# Editing a nanobody against a SiaC family protein

How can a binder cover a greasy patch while also satisfying the polar groups around it? That is the problem posed by this site on a SiaC family regulatory phosphoprotein domain-containing protein from Cytophagales. Its helices display phenylalanine, leucine and methionine among charged side chains and threonines, and a neighboring loop offers backbone groups for hydrogen bonding.

The target sequence, which may be one domain of the protein: MISAINYSINPAIVSLLADQFIEPTLNTPYVKYEKRSNYLVIKGTSTRDNMDHFYDRVMGEFKRNIKSKNTGVLHLNFKTFNTSTAKVLFDLFRYLRDAQYAGQRVAIQWDVYDSEPEMVDTARDFAELFDLKIKIK

The starting nanobody: QVQLQESGGGLVQAGGSLRLSCAASGSDFIVLGMGWYRQAPGKLRELVAAIDVLGGTNYADSVKGRFTISRDNAKNTVYLQMNSLKAEDTAVYYCNAKVLIGPRTLNYWGQGTQVTVSS

All structures and binding changes here are computed predictions, with none confirmed by measurement. Residues are numbered sequentially along each chain, without an antibody numbering scheme.

At the start, the nanobody's CDR1 loop lies against target T83, A86, K87 and F90, and CDR2 meets target F90, L129 and F130. CDR3 reaches from target F81 to D125 and F126. Each design is made from the template, meaning the best design so far.

## D28R+I30W+L54R+I101S

Does this set of edits leave binding unchanged? No, predicted binding falls sharply, and the template stays.

In the template, binder D28 hydrogen-bonds to target T83, which binder I101 only grazes. Binder I30 rests on target T83, A86 and K87, and binder L54 on target F130. The edited nanobody cannot be placed reliably, so its contacts are unknown. Losing the aspartate, enlarging position 30 or putting a charge against phenylalanine could each do harm.

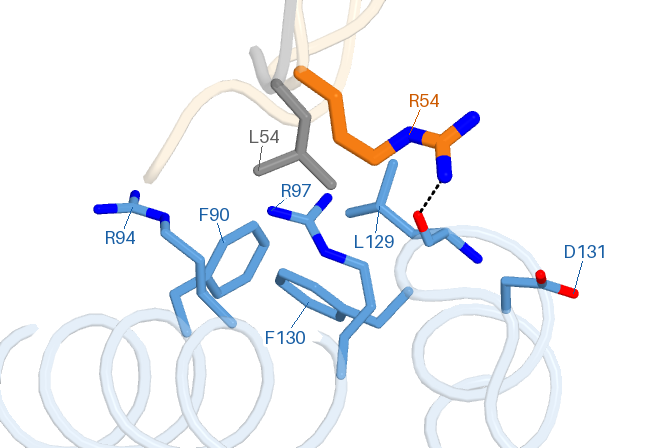
L54R is shown with the old side chain gray, the new one orange, and target residues including F90, R94, R97 and F130 blue. The close-ups each come from a single predicted structure, whose polar contacts are dashed; the description keeps to bonds found in a majority of the models.

## R104L

Would you agree that R104L binds better than the template? The prediction disagrees: it is about equal, and the edit is dropped.

Binder R104 in CDR3 only brushes target T122, and leucine brushes target E118 and T122. Neither is much engaged in this design, which may explain why removing the charge matters little.

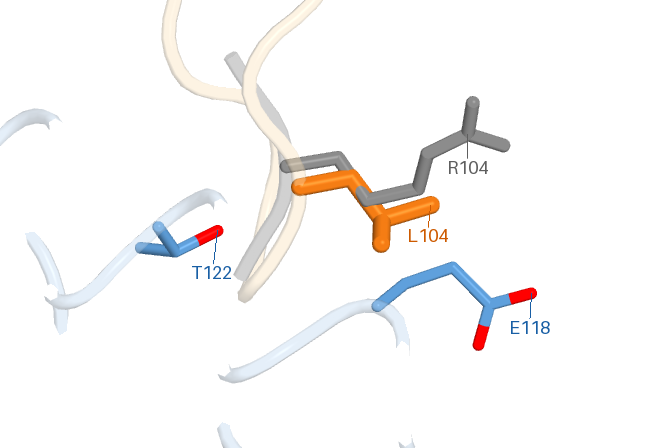
R104L is shown beside target E118 and T122.

## I30D+V53F+L54W+L100S

Is this combination affinity-enhancing, affinity-reducing or neutral? It is predicted to be strongly affinity-reducing and is discarded.

All the original side chains make nonpolar contacts: binder I30 around target A86, V53 with target F90 and L129, L54 with target F130, and L100 with target A86 and F126. No dependable model of the new complex emerges. Aspartate and serine may be costly to bury, and the aromatic rings may crowd CDR2, but these effects cannot be separated.

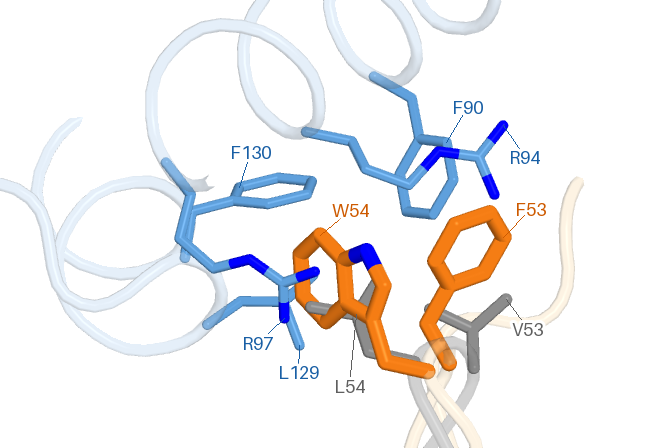
V53F+L54W is laid onto the template's pose beside target F90, R94, R97, L129 and F130.

## G102N

Does G102N leave binding as it was? No, computed binding drops steeply, so glycine stays.

Binder G102 in CDR3 hydrogen-bonds through its backbone to target T83. With asparagine, the binding geometry is uncertain. Glycine fits tight spaces and adopts backbone angles that most residues resist, and either property could be what lets this loop approach the target.

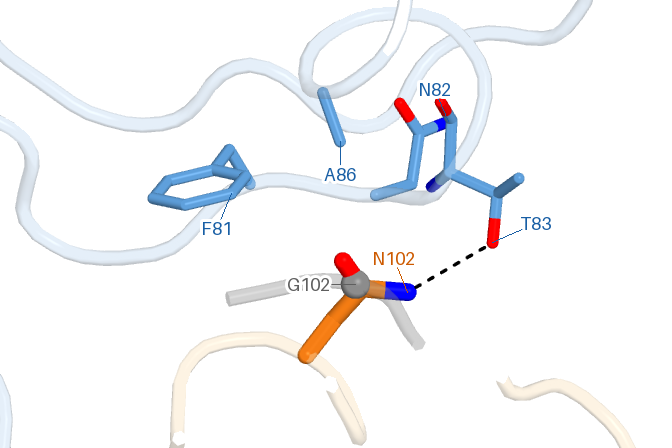
G102N is shown with target F81, N82, T83 and A86.

## F29H

F29H makes a better binder than the template: agree or disagree? Disagree, since modelled binding is about the same. The template is kept.

Binder F29 in CDR1 makes only glancing contact with target T83, as does histidine. A more polar ring seems to matter little at the fringe of the interface.

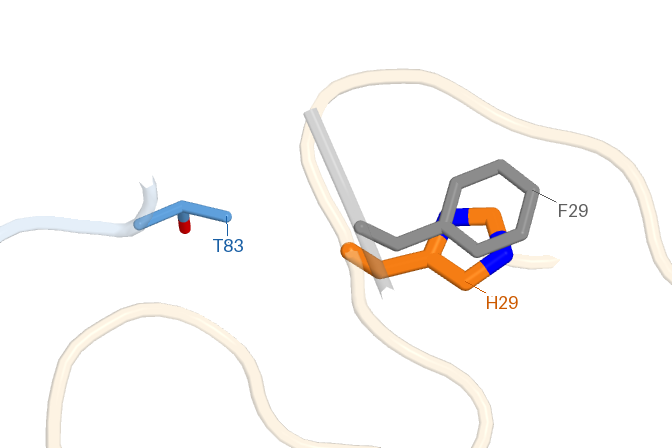
F29H is shown near target T83.

## F29L

Would you class F29L as raising affinity, lowering it or neutral? It is predicted to be neutral and is not carried forward.

Leucine gives up the faint contact with target T83, while binder K98 settles against target D125. Together with the histidine result, this suggests that position 29 contributes little to binding.

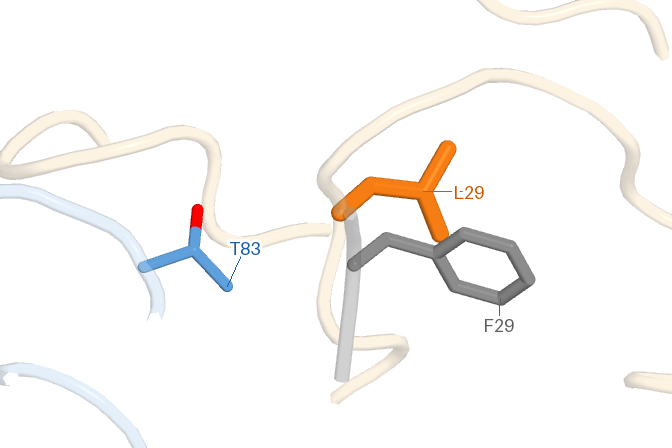
F29L is shown near target T83.

## P103I

Is binding unchanged by P103I? Yes, it is predicted to be about the same, and the template keeps proline.

Binder P103 in CDR3 lies against target F81 and M119, with a backbone hydrogen bond to target T122. Isoleucine preserves all this and also reaches target T80. The proline ring appears dispensable, and the added contact brings no evident benefit.

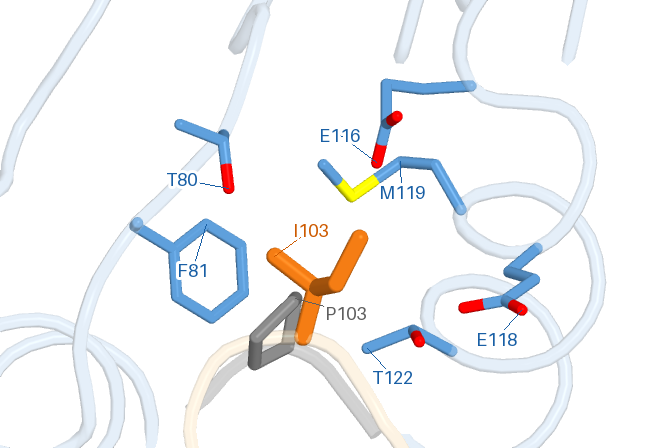
P103I is shown among target residues including T80, F81, M119 and T122.

## D52T

Would you agree that D52T improves on the template? The prediction agrees: it binds better and becomes the template.

Both aspartate and threonine at this CDR2 position sit against target L129. A carboxylate is costly to strip of water beside a leucine, whereas threonine is uncharged and offers a methyl group, so the chemical match is probably better. Binder T105 also gains contact with target T122, which may contribute.

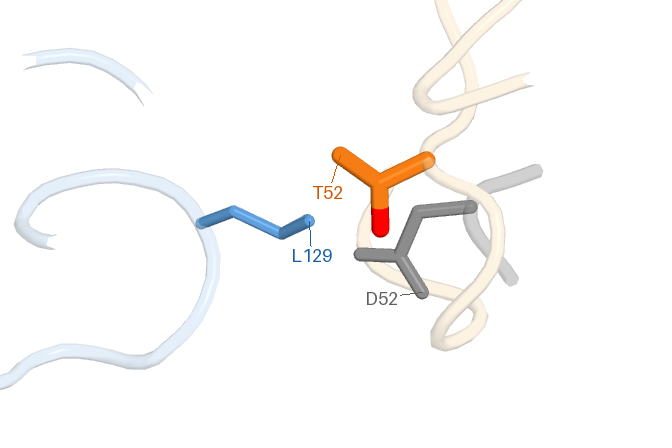
D52T is shown beside target L129.

## L54Y

Is L54Y affinity-enhancing, affinity-reducing or neutral? It is computed to be affinity-reducing, so leucine stays.

Binder L54 in CDR2 now contacts target L129 and F130. Tyrosine keeps these and adds target F90 and R94, while binder T105 loses its packing against target T122. The larger ring may shift the nanobody's seating, so touching more of the target need not mean fitting it better.

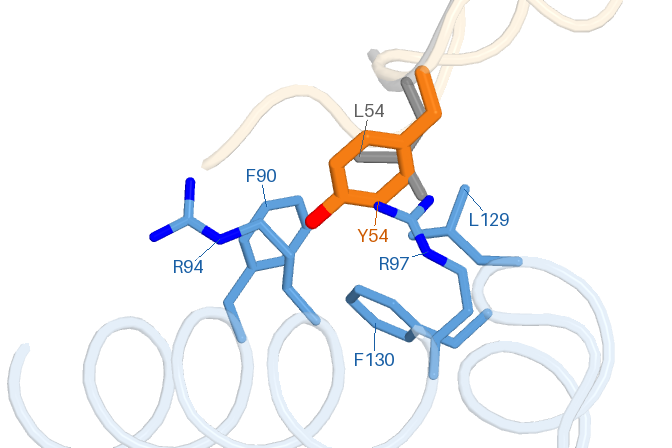
L54Y is shown with target F90, R94, R97, L129 and F130.

## V53T+P103S+T105S+N107D

Do these edits leave binding unchanged? No, predicted binding goes up, and all of them enter the template.

Binder T53 keeps valine's contacts with target F90 and L129. Binder S103 retains proline's contacts and adds a hydrogen bond to target T80 and a backbone-to-backbone bond with target F81, plausibly because serine has the backbone NH that proline lacks. Binder S105 still hydrogen-bonds to target D125, trading threonine's packing for a backbone bond to target T122.

Binder position 107 has no lasting contact before or after, and binder L100 loses its packing against target A86. The richer hydrogen bonding in CDR3 may explain the gain, though no edit is tested alone.

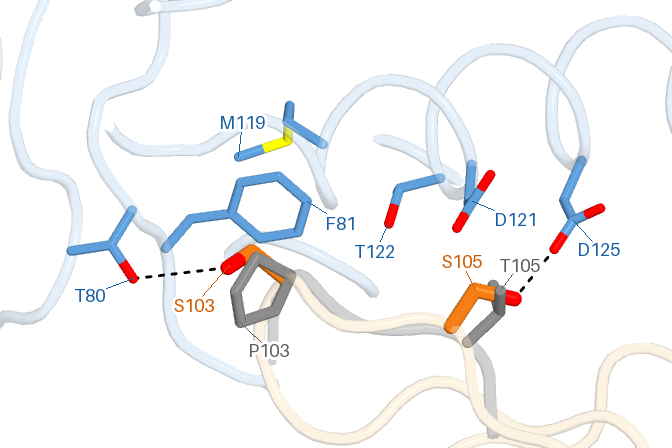
P103S+T105S is shown with target residues including T80, F81, T122 and D125.

## K98D

K98D binds better than the template: agree or disagree? Disagree, as it is predicted to bind far worse. Lysine is retained.

Binder K98 in CDR3 lies against target D125 and forms a salt bridge with it. The aspartate design yields no trustworthy placement. In the template's arrangement, it would remove that attraction and bring like charges near each other.

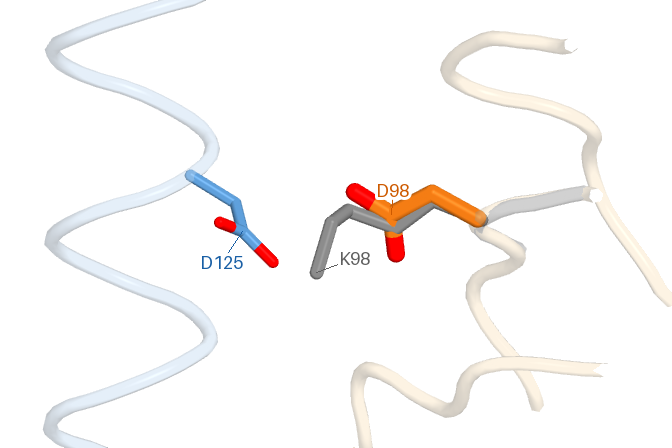
K98D is laid onto the template's pose beside target D125.

## K98A

Would you class K98A as raising affinity, lowering it or neutral? It greatly lowers predicted affinity, and the template stands.

Alanine cannot form lysine's salt bridge with target D125, and again the complex cannot be modelled with confidence. Because alanine is uncharged, repulsion cannot explain both results at this position. Loss of the lysine itself is the likely common cause.

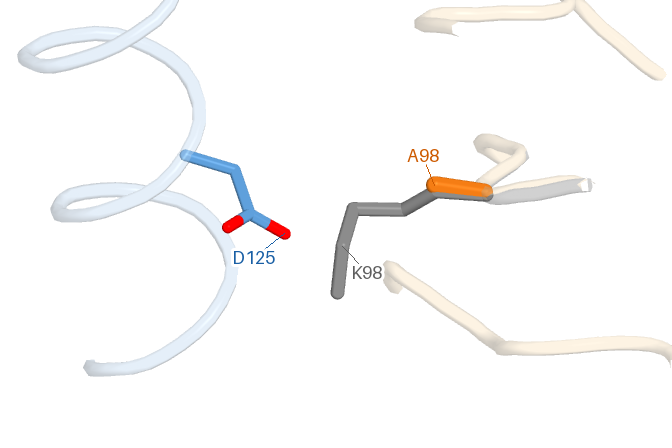
K98A is laid onto the template's pose beside target D125.

## R104K

Does R104K leave binding unchanged? Yes, modelled binding is about level, and arginine stays.

In the current template, binder R104 rests against target E118 and forms a salt bridge with it. Lysine loses the packing but keeps the bridge, as suits a conservative swap. Leucine's neutral result in the starting design cautions against calling this charge essential.

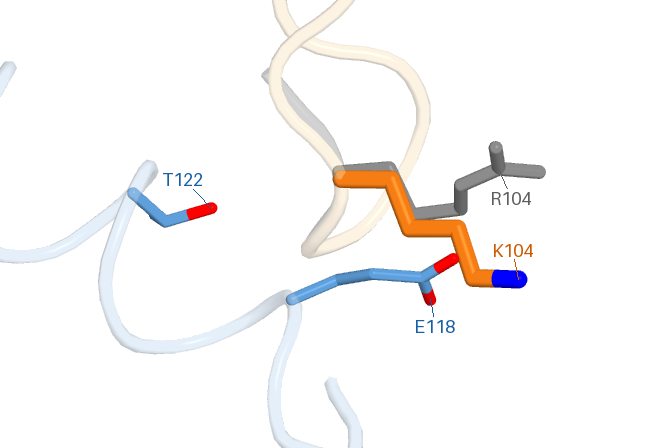
R104K is shown with target E118 and T122.

## D28L+T53S+I101L+S103G

Would you agree that this design outdoes the template? The prediction disagrees: it binds worse and is set aside.

Binder L28 keeps only the backbone bond from aspartate's contacts with target T83. Binder S53, lacking threonine's methyl group, merely skims target F90 and L129. Binder G103 keeps the backbone bonds but loses serine's hydrogen bond to target T80 and its packing against target T80, F81 and M119.

Target T83 also loses its faint contact with binder position 101 and its bond to binder G102. Although binder S105 gains packing against target T122, the scattered losses probably outweigh it. No single edit can be blamed.

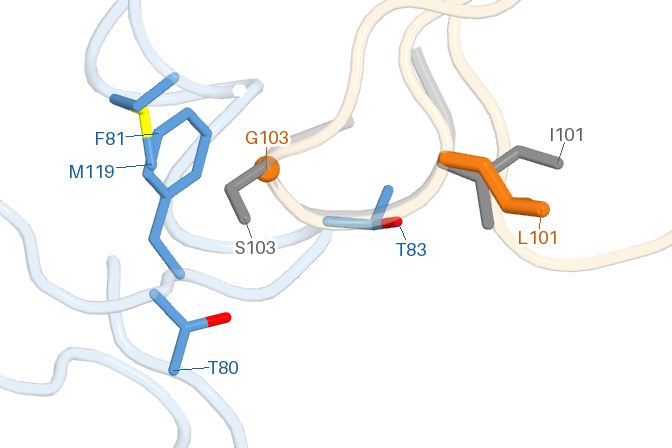
I101L+S103G is shown with target T80, F81, T83 and M119.

## I30L+T53I+R104K+S105T

Is this combination affinity-enhancing, affinity-reducing or neutral? It is expected to be affinity-reducing, so the template remains.

Binder I30 fits against target T83, A86, K87 and F90, whereas leucine only grazes target A86 and F90. Binder I53 and K104 keep their predecessors' partners. Binder T105 keeps the bond to target D125 but exchanges the backbone bond to target T122 for packing. Elsewhere, binder L100 regains target A86, and binder K98 sits less snugly against target D125.

Leucine's different branching at position 30 is a plausible cause, but it is not isolated. Only R104K has been tested alone, with little effect.

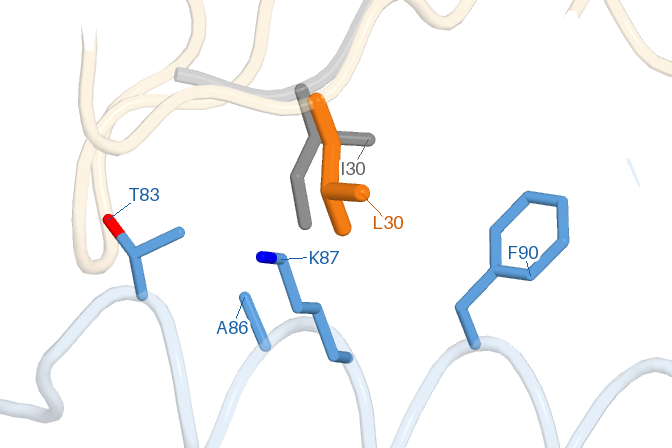
I30L is shown with target T83, A86, K87 and F90.

## L100V

Is binding unchanged by L100V? No, computed binding rises, and this design becomes the template.

Binder L100 in CDR3 leans on target F126, while the shorter valine lightly touches target T83, A86, T122 and F126. Binder D28 gains a salt bridge with target K87, and binder S105 gains packing against target T122. Binder S103, however, loses its contacts with target T80 and M119. A smaller side chain may let the nanobody settle differently, but these mixed changes do not clearly explain the gain.

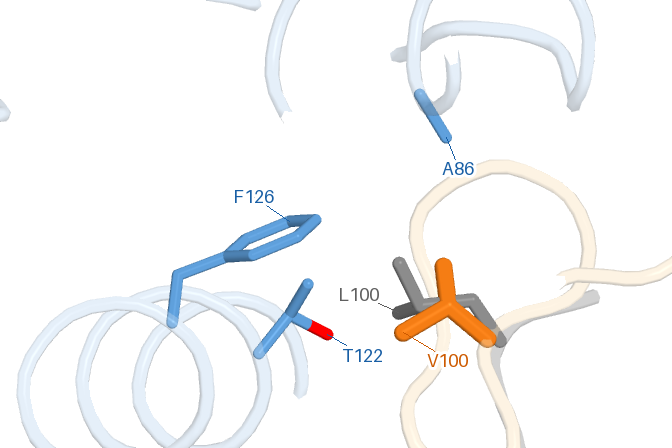
L100V is shown with target A86, T122 and F126.

## T52N+T53V+G56A+V100I

These edits make a better binder than the template: agree or disagree? Disagree, since predicted binding is about equal. They are not adopted.

Binder N52 still meets target L129, and binder V53 still meets target F90 and L129. Binder position 56 remains without a stable contact. Binder I100, like valine, touches the target only lightly, and binder S103 recovers its bond to target T80. The swaps seem tolerated, although opposing effects could cancel.

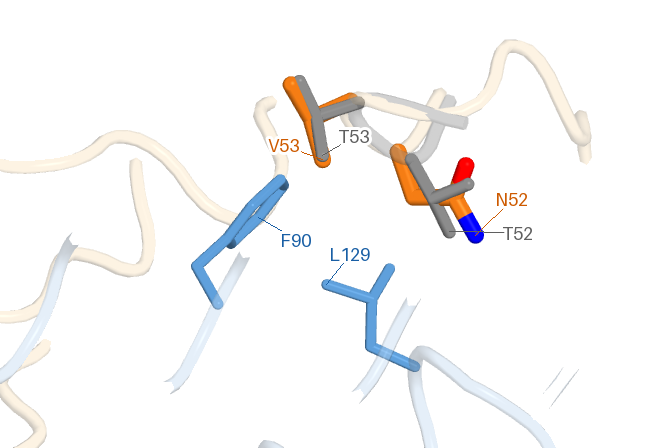
T52N+T53V is shown with target F90 and L129.

## What this target wants from a binder

The best design carries D52T+V53T+L100V+P103S+T105S+N107D. It is predicted to bind far better than the starting nanobody, and its interface is modelled with confidence.

Its sequence: QVQLQESGGGLVQAGGSLRLSCAASGSDFIVLGMGWYRQAPGKLRELVAAITTLGGTNYADSVKGRFTISRDNAKNTVYLQMNSLKAEDTAVYYCNAKVVIGSRSLDYWGQGTQVTVSS

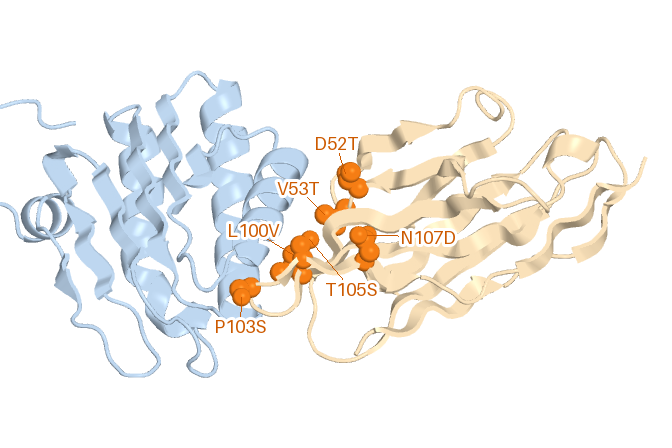
The whole final complex is shown with the target pale blue, the binder pale orange, and side chains that differ from the start as orange spheres.

Over the hydrophobic patch of target F90, L129 and F130, the predictions favor uncharged side chains of modest size. Binder I30, L32 and L54 supply aliphatic surface, threonine is preferred to aspartate at 52, and either threonine or valine appears to suit 53.

Around that patch, they favor complementary charges. The clearest case is binder K98 with target D125. Binder D28 with target K87 and binder R104 with target E118 also pair up, with less evidence that they are needed.

In CDR3, the predictions favor valine over leucine at 100 and glycine at 102, beside target T83. Serines at 103 and 105, adopted within a group of edits, provide hydrogen bonds to target F81, T122 and D125, largely through the backbone. Binder positions 29 and 104 tolerate the swaps tried.

The predictions argue against removing binder K98, putting asparagine at 102 or placing tyrosine at 54. Less certainly, because the edits come in groups, they also discourage replacing binder D28 or I30 and trimming the side chains at 53 and 103.